# Shaping a nanobody against a putative bacterial Se/S carrier protein-like domain

The target is a bacterial protein containing a putative Se/S carrier protein-like domain, and the sequence used may represent only one domain of it.

Target sequence: MEYTAVFYTHSGAIKYDKFLREQSVKCQLMPVPRALSTSCGIGIRFTYDGDISLIVSSDIEKIFKATASGYELIYENE

Starting nanobody (VHH): QVQLQESGGGLVQAGGSLRLSCAASGRTSSVHYVGWFRQAPGKEREFVATVRLRDGSTVYADFVKGRFTLSRDNAKNMVYLQMNSLKPEDTAVYYCGASNFATVPTSEDYYKYWGQGTQVTVSS

This is the structural model for those sequences.
């Protein structure tokens, strides 16, 4: 499945990008689309077939799944 | 940052009913689901039911078979599990959990916050 993670900070996004690459997860840093509210303007698009709950980190603000109608919220941090 | 407290457990005869309550407090704005799990001695924690707080929609484990009803009262930050037609095999510690996932979470791995549990004992 294809996901977009958005972050509280740029450093959080860079840290998570490194984490995904270390896990051999296909990922790409990208500008966050304006439709997705976020604390910073950089996000990560990634493809993951496993249990998403196992790769959530405290730097992530929200995770969205791409759909035909746009974006579906699947995770929201506190 | 989210605290959960179960109540309403106890001893009941087979065929009887109990109503469990889960009180949520703290920073609940990112909580999308509150669910119930149960754990009998020597067994893994198993999914019972979950409710989406936004619209009240529910998902139940197959073994429930219409015997349990899950509801929520968002104004009071309460979730209720009405358990009817109880059987001895329903004997377990029941836990409520809160999930920040917006998709239906039927695995305990999707729940970040947990209560301490309430014992339900069904005698034959």
């Amino acid at each position: 499945m294809e996901y977009t993670a958005v972050f509280y900070t740029h450093s959080g996004a860079i840290k998570y990008d490194k984490f995904l690459r270390e896990q051999s997860v296909k990922c790409q840093l990208m500008p966050v689309p304006r439709a997705l509210s976020t604390s910073c303007g950089i996000g990560i698009r990634f493809t993951y077939d496993g249990d998403i709950s196992l790769i959530v980190s405290s730097d992530i603000e929200k995770i969205f799944k791409a759909t035909a109608s746009g974006y579906e919220l699947i995770y929201e941090n506190e | 940052q989210v605290q959960l407290q179960e109540s309403g457990g106890g001893l009941v005869q087979a065929g009887g009913s109990l109503r469990l309550s889960c009180a949520a407090s703290g920073r609940t704005s990112s909580v999308h689901y509150v669910g119930w799990f149960r754990q009998a001695p020597g067994k893994e924690r198993e999914f019972v039911a979950t409710v989406r707080l936004r619209d009240g929609s529910t998902v139940y484990a197959d073994f429930v078979k219409g015997r349990f009803t899950l509801s929520r009262d968002n104004a009071k930050n309460m979730v209720y599990l009405q358990m009817n037609s109880l059987k001895p095999e329903d004997t377990a510690v029941y836990y409520c959990g809160a999930s920040n996932f917006a998709t239906v979470p039927t695995s305990e791995d999707y729940y970040k916050y947990w209560g301490q549990g309430t014992q339900v004992t069904v005698s034959s």

The site centres on a strand near the target's C-terminus, comprising Glu72, Leu73, Ile74, Tyr75 and Glu76, and continues into a tail of Asn77 and Glu78. Beside it lie the helical residues Ile52, Ser53 and Leu54, with Asp51 and Val56 in adjoining loops. The target thus presents a hydrophobic centre with acidic edges.

The starting binder reaches this surface mostly through CDR3. Its Asn100 and Ala102 form backbone hydrogen bonds with target Glu76 and Ile74, respectively, while its Phe101 rests between helix and strand. Ser30 and His32 of CDR1 also meet target Glu76. Numbering is sequential along each chain and follows no antibody convention.

All structures and binding effects here are computed, and no binder was made or tested. Each variant is compared with its parent, the best design up to that point.

## 1. Y113R

The CDR3 change Y113R is predicted to impair binding severely. In the parent, binder Tyr113 forms a hydrogen bond with target Glu78. Arginine might seem a natural partner for that acid, but the variant cannot be placed reliably on the target. Opposite charge is apparently not enough here, and the shape of the aromatic ring may matter. The starting design remains the parent.

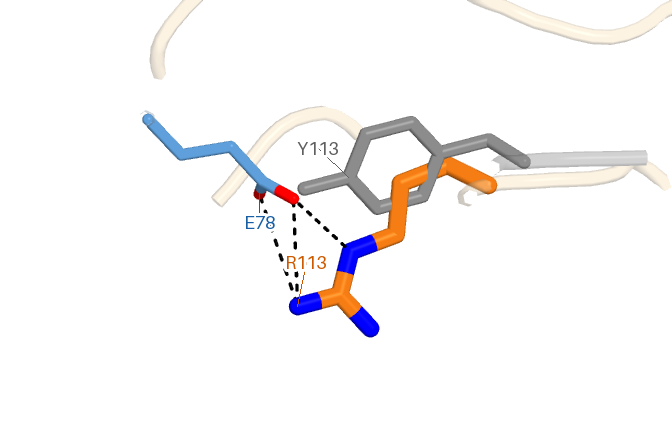
Y113R beside target Glu78, with the old side chain in gray, the new one in orange and the target in blue. These views use one predicted model apiece and draw its polar contacts as dashes; only those that persist from model to model count as bonds in the text.

## 2. S30R+A102K+D109E+K112R

This variant is predicted to bind far worse and is discarded. It has no dependable binding geometry, so only the old contacts offer clues. Binder Ala102 lies against target Leu73 and Ile74, an unfavorable setting for a charged lysine, and D109E preserves a negative charge near target Asp51. A102K is a plausible cause, but the effects of the four changes cannot be separated.

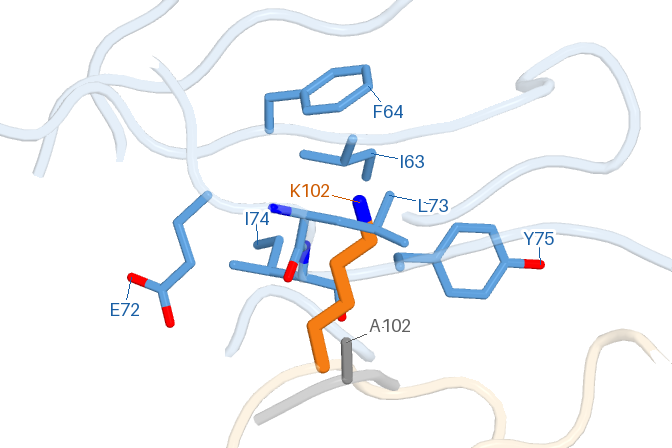
A102K laid onto the parent's pose, with target Ile63, Phe64 and Glu72 through Tyr75.

## 3. N100L+A102L+D109S+K112R

The predicted effect of these four CDR3 changes is strongly positive, and the variant becomes the parent. Binder Leu102 keeps the backbone hydrogen bond to target Ile74 and extends its packing to Tyr75. Binder Leu100 lies against target Tyr75 and Glu78, giving up the hydrogen bonds that asparagine made with Glu76.

D109S removes an acid from the vicinity of target Asp51, and the new serine hydrogen-bonds to target Ser53 and touches Leu54. Binder Arg112 forms hydrogen bonds with target Tyr75 and Asn77, where lysine only grazed the tail. Elsewhere, binder Phe101 reaches target Val56 and binder Ser107 bonds to target Asp51, while Ser30 and His32 of CDR1 let go of target Glu76. More hydrophobic contact, less repulsion and new hydrogen bonds may all contribute.

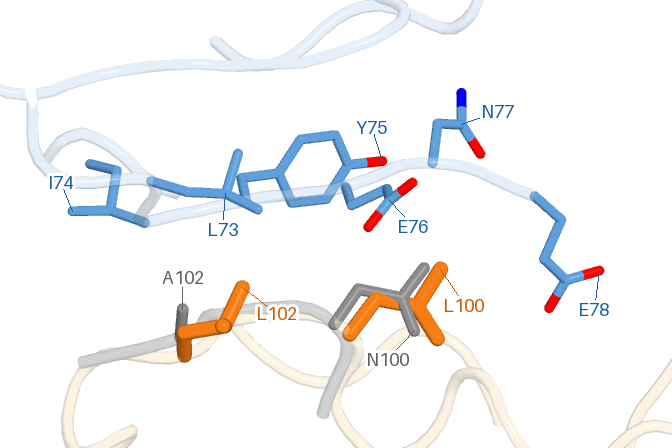
N100L+A102L along target Leu73 through Glu78.

## 4. L102A

Reverting this position alone, with L102A, is predicted to impair binding greatly. Binder Ala102 retains its backbone bond and packing with target Ile74 but no longer reaches Leu73 or Tyr75. Binder Leu100 gains a backbone bond to target Glu76, while binder Ser107 and Ser109 lose their contacts with target Asp51 and Leu54, respectively. The reversion isolates the value of Leu102, which probably lies in covering the strand's hydrophobic side chains. Leucine stays.

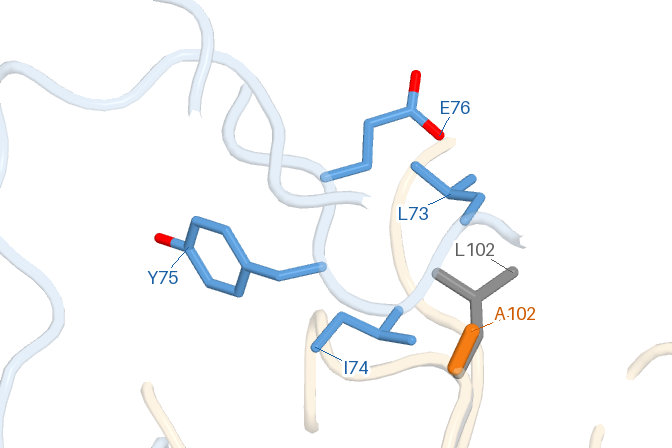
L102A beside target Leu73, Ile74, Tyr75 and Glu76.

## 5. S30R

With S30R in CDR1, the nanobody is predicted to bind better. The parent's Ser30 only brushes target Glu78. The longer arginine lies against target Glu76 and Glu78, forms a salt bridge with Glu76 and donates a hydrogen bond to the backbone of Asn77. Binder Arg112 also gains a salt bridge to target Glu78 in this model.

A long, positive side chain appears well suited to the acidic tail, and Arg30 is carried forward. The same change was present in variant 2, which shows how a poor combination can conceal a useful member.

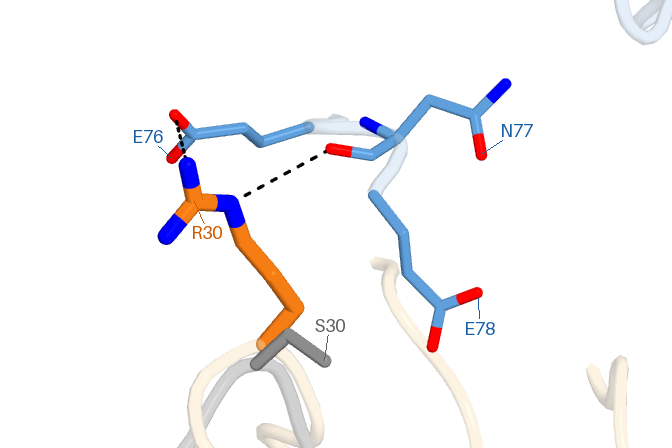
S30R beside target Glu76, Asn77 and Glu78.

## 6. Y113D

Y113D has a large negative predicted effect. Binder Tyr113 both leans on and hydrogen-bonds to target Glu78, whereas aspartate makes no lasting contact. Binder Leu100 also shifts from target Glu78 to Asn77, and binder Arg112 loses its bond to target Tyr75. Charge repulsion could contribute, but arginine fared badly here too, so loss of the tyrosine is the simpler shared explanation. The parent is kept.

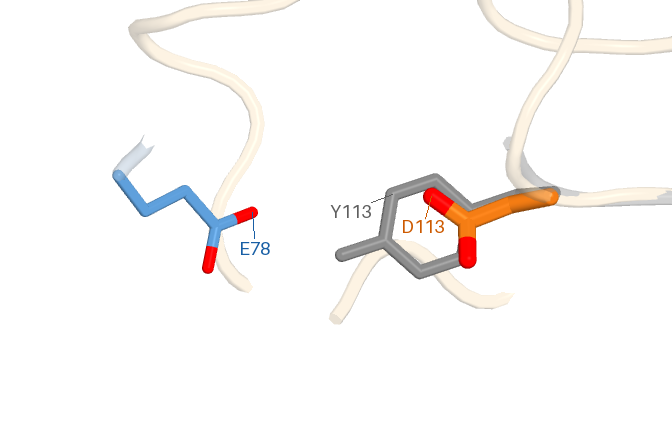
Y113D beside target Glu78.

## 7. S107R+Y110A

The CDR3 pair S107R+Y110A is predicted to improve binding, and both changes enter the parent. Binder Arg107 replaces serine's hydrogen bond to target Asp51 with a salt bridge and side-chain packing. Binder Ala110 only skims target Ser53, giving up tyrosine's hydrogen bond to Asp51 and its contact along Asp51, Ile52 and Ser53. Binder Ser109 also loses touch with target Leu54.

The new charge pair may outweigh these losses, or removing the ring may make room for arginine. Neither change is tried alone, so the credit belongs to the pair.

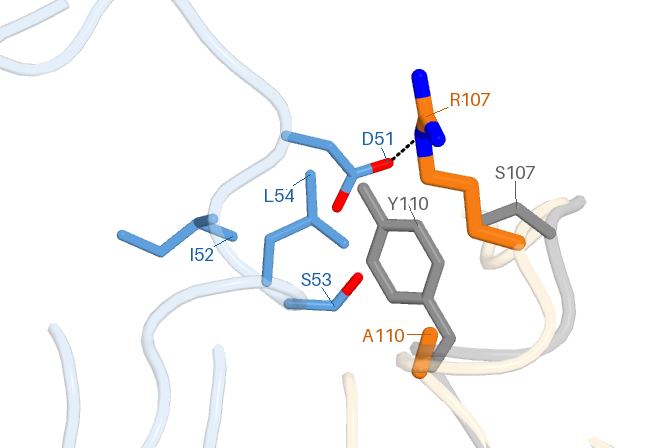
S107R+Y110A near target Asp51, Ile52, Ser53 and Leu54.

## 8. L102F+R107S+R112G+Y113H

This combination is predicted to bind much worse and is not kept. Binder Phe102 meets the same strand residues as leucine. Binder Ser107 trades the salt bridge for hydrogen bonds to target Asp51 and Ser53, binder Gly112 has no side chain to hold target Tyr75 and Asn77, and binder His113 keeps a hydrogen bond to target Glu78 without the packing. New contacts from binder Ser109 and Ala110 to the target helix do not compensate. The losses suggest a weaker grip at both edges of the site.

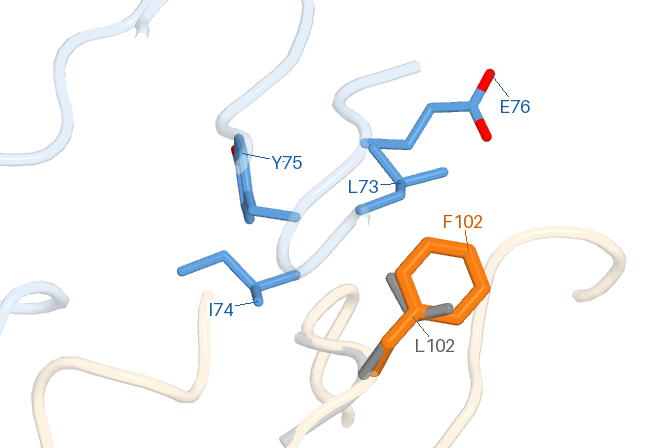
L102F beside target Leu73 through Glu76.

## 9. F101P

F101P is predicted to impair binding drastically, and no well-defined complex emerges. In the parent, binder Phe101 spans target Ile52, Ser53, Val56 and Tyr75, linking the helical patch to the strand. Proline removes that broad ring and restricts the backbone next to the hydrogen bond with target Ile74. Either effect could explain the result, and Phe101 is retained.

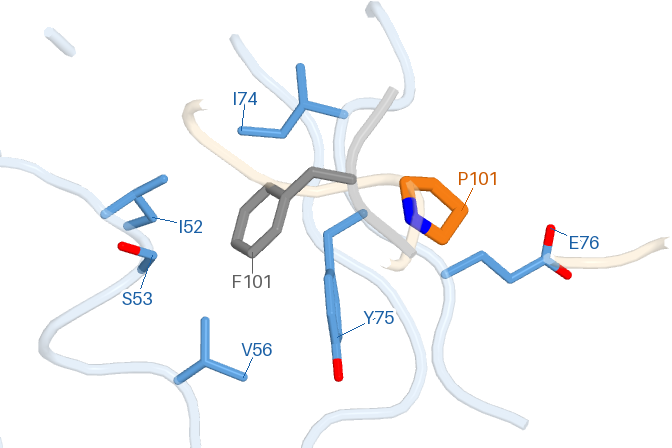
F101P laid onto the parent's pose, with target Ile52, Ser53, Val56 and Tyr75.

## 10. L100I+A110K

The predicted effect of L100I+A110K is strongly negative, so the parent stands. The variant's position on the target is uncertain. Isoleucine branches closer to the backbone than leucine and may fit poorly where binder Leu100 meets target Tyr75 and Glu78. Lysine at binder position 110 adds bulk and charge near target Ser53. No contacts are available to tell these possibilities apart.

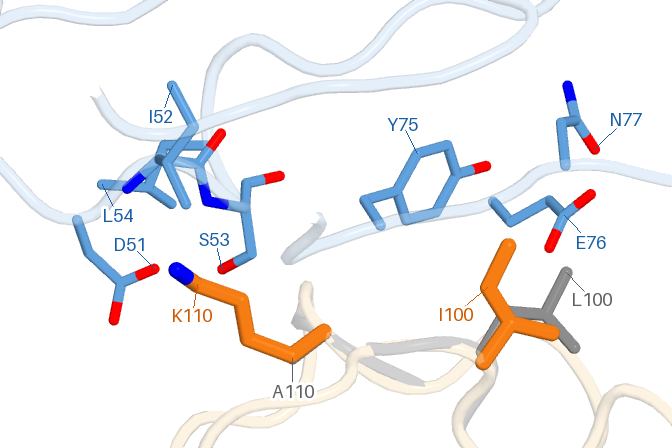
L100I+A110K laid onto the parent's pose, with target Asp51 through Leu54 and Tyr75 through Asn77.

## 11. R30T+S109M

R30T+S109M is predicted to bind far worse than the parent. Binder Thr30 touches and hydrogen-bonds to target Glu78, but lacks arginine's salt bridge to Glu76 and bond to the Asn77 backbone. Binder Met109 rests on target Leu54, abandoning serine's hydrogen bond and packing with Ser53. The new contacts seem to be poor substitutes for the polar interactions they replace, and neither change is adopted.

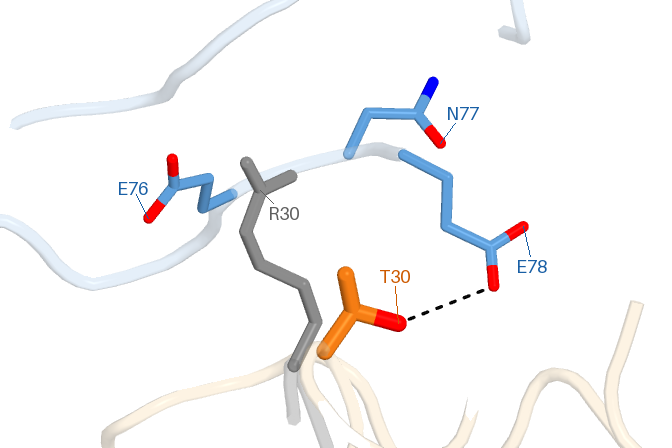
R30T beside target Glu76, Asn77 and Glu78.

## 12. L100N+L102I

Together, L100N+L102I are predicted to impair binding substantially. Binder Asn100 recovers a hydrogen bond to the backbone of target Glu76 but loses contact with Glu78. Binder Ile102 keeps its hold on target Leu73 and Ile74 but misses Tyr75, which also loses its hydrogen bond from binder Arg112. Reduced contact around target Tyr75 is a likely part of the cost. Both leucines remain.

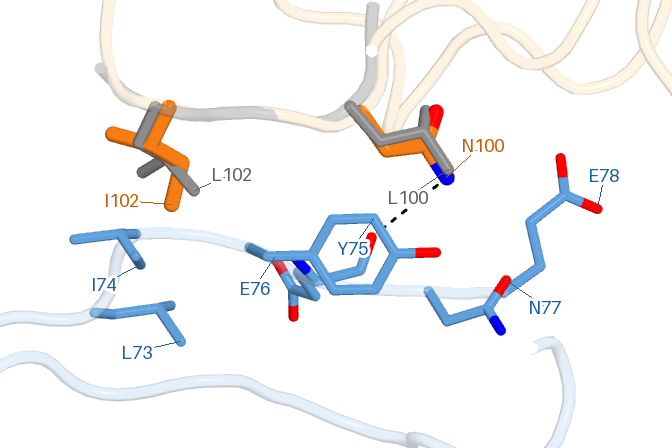
L100N+L102I along target Leu73 through Glu78.

## 13. L102I

On its own, L102I is predicted to impair binding, though less than the preceding pair. The backbone bond to target Ile74 survives, and the only contact lost is with target Tyr75. Leucine and isoleucine have the same volume, so the position of the branch probably determines whether the side chain reaches that ring. The comparison also suggests that L100N adds a penalty of its own in variant 12. The parent keeps Leu102.

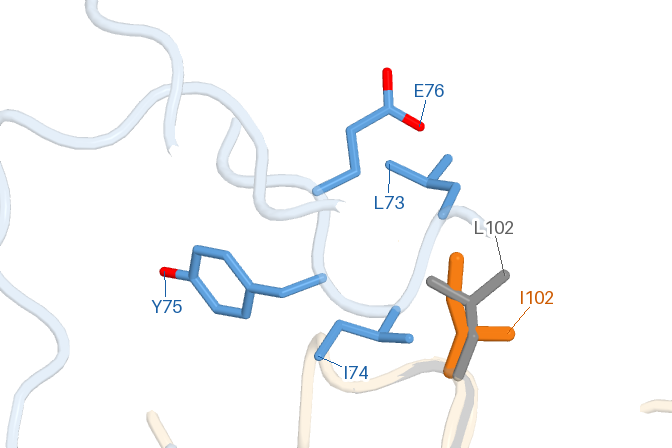
L102I beside target Leu73, Ile74, Tyr75 and Glu76.

## 14. R30N+S109Y

A large negative effect is predicted for R30N+S109Y, and the variant is set aside. Binder Asn30 preserves the bond to the backbone of target Asn77 but cannot form the salt bridge with Glu76. Binder Tyr109 covers target Ser53 and Leu54 without serine's hydrogen bond. As in variant 11, the salt bridge and this hydrogen bond disappear together, so their separate shares remain unknown.

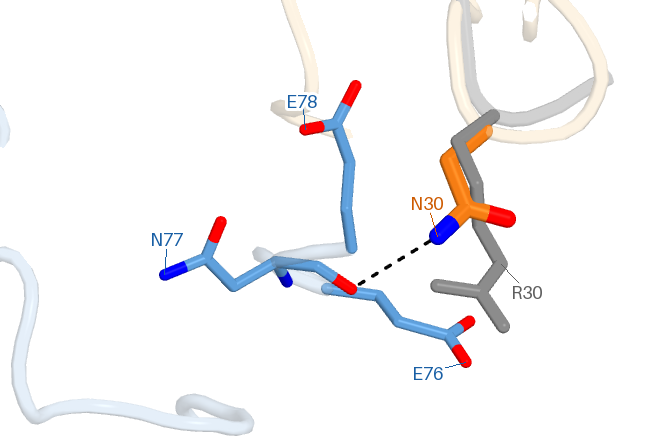
R30N beside target Glu76, Asn77 and Glu78.

## 15. T103V

T103V is predicted to leave binding essentially unchanged. At this CDR3 position, threonine and valine both sit against target Ile74. They have similar shapes, with a methyl in valine replacing the hydroxyl, which suggests that the hydroxyl matters little to this contact. With no clear gain, Thr103 stays.

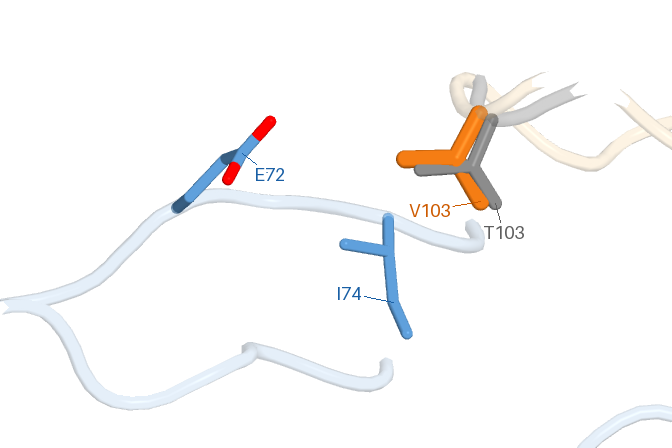
T103V beside target Glu72 and Ile74.

## 16. R27K+L102F+R112F+Y113L

This variant is predicted to bind much worse, leaving the parent in place. The models settle on no trustworthy arrangement. R27K conserves the charge of a CDR1 residue that hardly reaches target Glu78, and L102F enlarges a central side chain. R112F and Y113L remove the groups that hydrogen-bond to target Tyr75, Asn77 and Glu78. Nonpolar replacements plausibly suit this polar edge poorly, although no one change can be blamed.

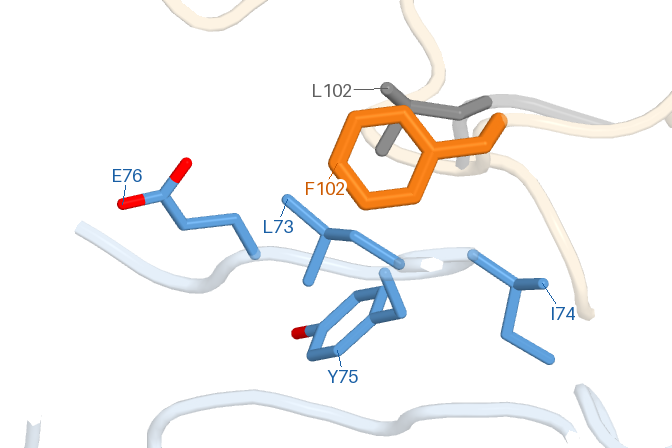
L102F laid onto the parent's pose, with target Leu73 through Glu76.

## 17. L100E+Y113K

L100E+Y113K is predicted to impair binding heavily and is rejected. Without a reliable bound structure, the explanation rests on the parent, where both binder residues touch target Glu78. Glutamate at position 100 would bring negative charge to the acidic tail and replace leucine's hydrophobic contact with target Tyr75. Lysine at position 113 removes the tyrosine ring, as arginine and aspartate did earlier.

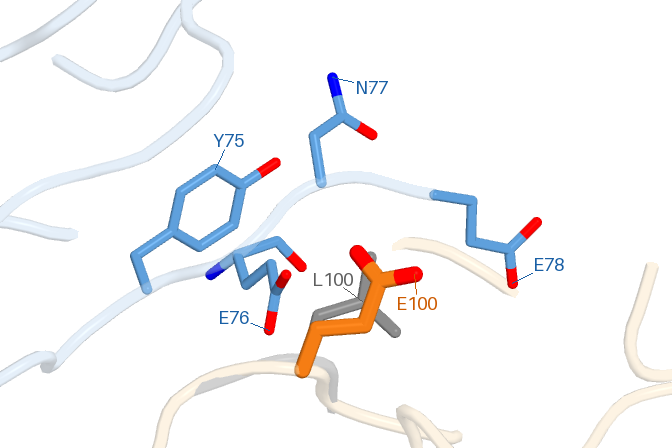
L100E beside target Tyr75 through Glu78.

## 18. L100N+L102A+R107S+S109G

For this set of changes the predicted effect is sharply negative, and the parent is unchanged. No convincing binding mode is found. The variant gives up both leucines on the target strand, the arginine paired with target Asp51 and the serine bonded to target Ser53. The result agrees with that of L102A alone, though the other changes may add to it.

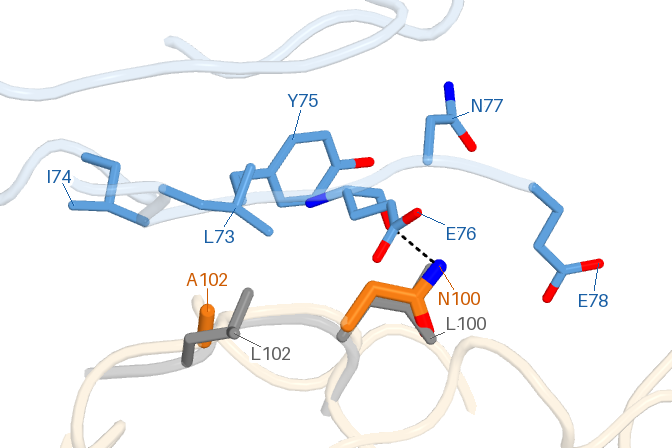
L100N+L102A along target Leu73 through Glu78.

## 19. L102F+T103D+S109A+R112A

With these four changes the nanobody is predicted to bind far worse, and none is carried forward. Its placement on the target is unresolved. T103D would put an acid against target Ile74 and near Glu72, while the two alanines lack the polar groups that engaged target Ser53, Tyr75 and Asn77. L102F again appears only alongside other changes, so its own effect is unknown.

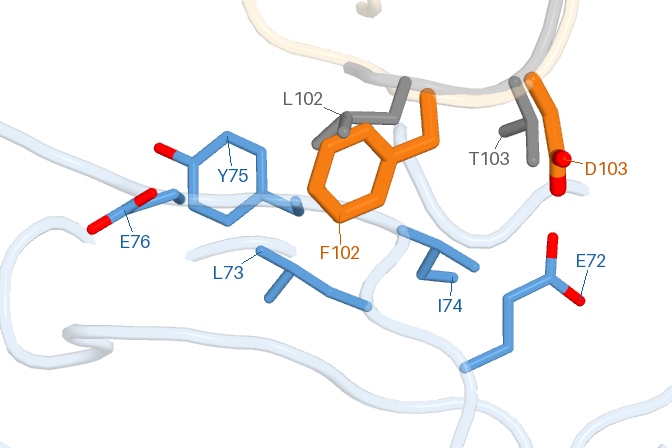
L102F+T103D laid onto the parent's pose, with target Glu72 through Glu76.

## The final design

The best design is variant 7, which carries S30R+N100L+A102L+S107R+D109S+Y110A+K112R. It is predicted to bind far better than the starting nanobody, and its interface is modelled with confidence.

Final sequence: QVQLQESGGGLVQAGGSLRLSCAASGRTSRVHYVGWFRQAPGKEREFVATVRLRDGSTVYADFVKGRFTLSRDNAKNMVYLQMNSLKPEDTAVYYCGASLFLTVPTRESAYRYWGQGTQVTVSS

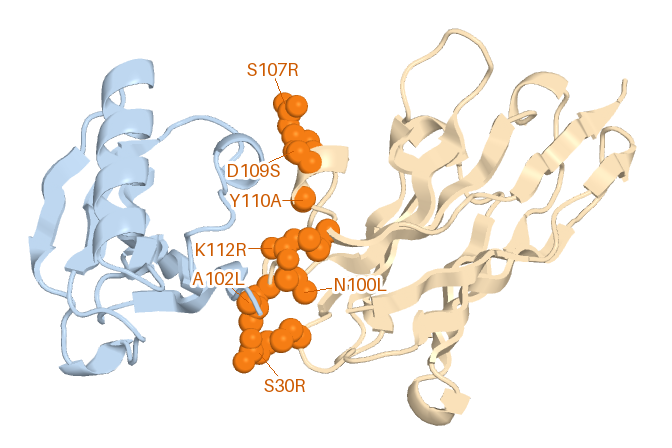
The whole final complex, with the target in pale blue, the binder in pale orange and the side chains that differ from the start as orange spheres.

## What this target wants from a binder

At the centre, the predictions favor a hydrophobic CDR3 segment with a backbone hydrogen bond to target Ile74. Binder Leu100, Phe101 and Leu102 all meet target Tyr75, and the phenylalanine also reaches the helix. The evidence for side-chain shape is clearest at binder position 102, where leucine is preferred to both alanine and isoleucine. Position 103 accepts threonine or valine.

At the edges, they favor well-placed polar groups. Binder Arg30 pairs with target Glu76, and binder Arg107, accompanied by a small Ala110, pairs with target Asp51. Binder Ser109 hydrogen-bonds to target Ser53, binder Arg112 to target Tyr75 and Asn77, and binder Tyr113 to target Glu78. Single changes support Arg30 and Tyr113, whereas the choices at 100, 107, 109, 110 and 112 rest on combinations.

The predictions argue against proline at binder position 101, a short or β-branched residue at 102, and a charged replacement for Tyr113, even a positive one. More tentatively, they discourage charges in the hydrophobic centre, acids facing the target's acidic edges, and exchanging the peripheral salt bridges and hydrogen bonds for bulk alone.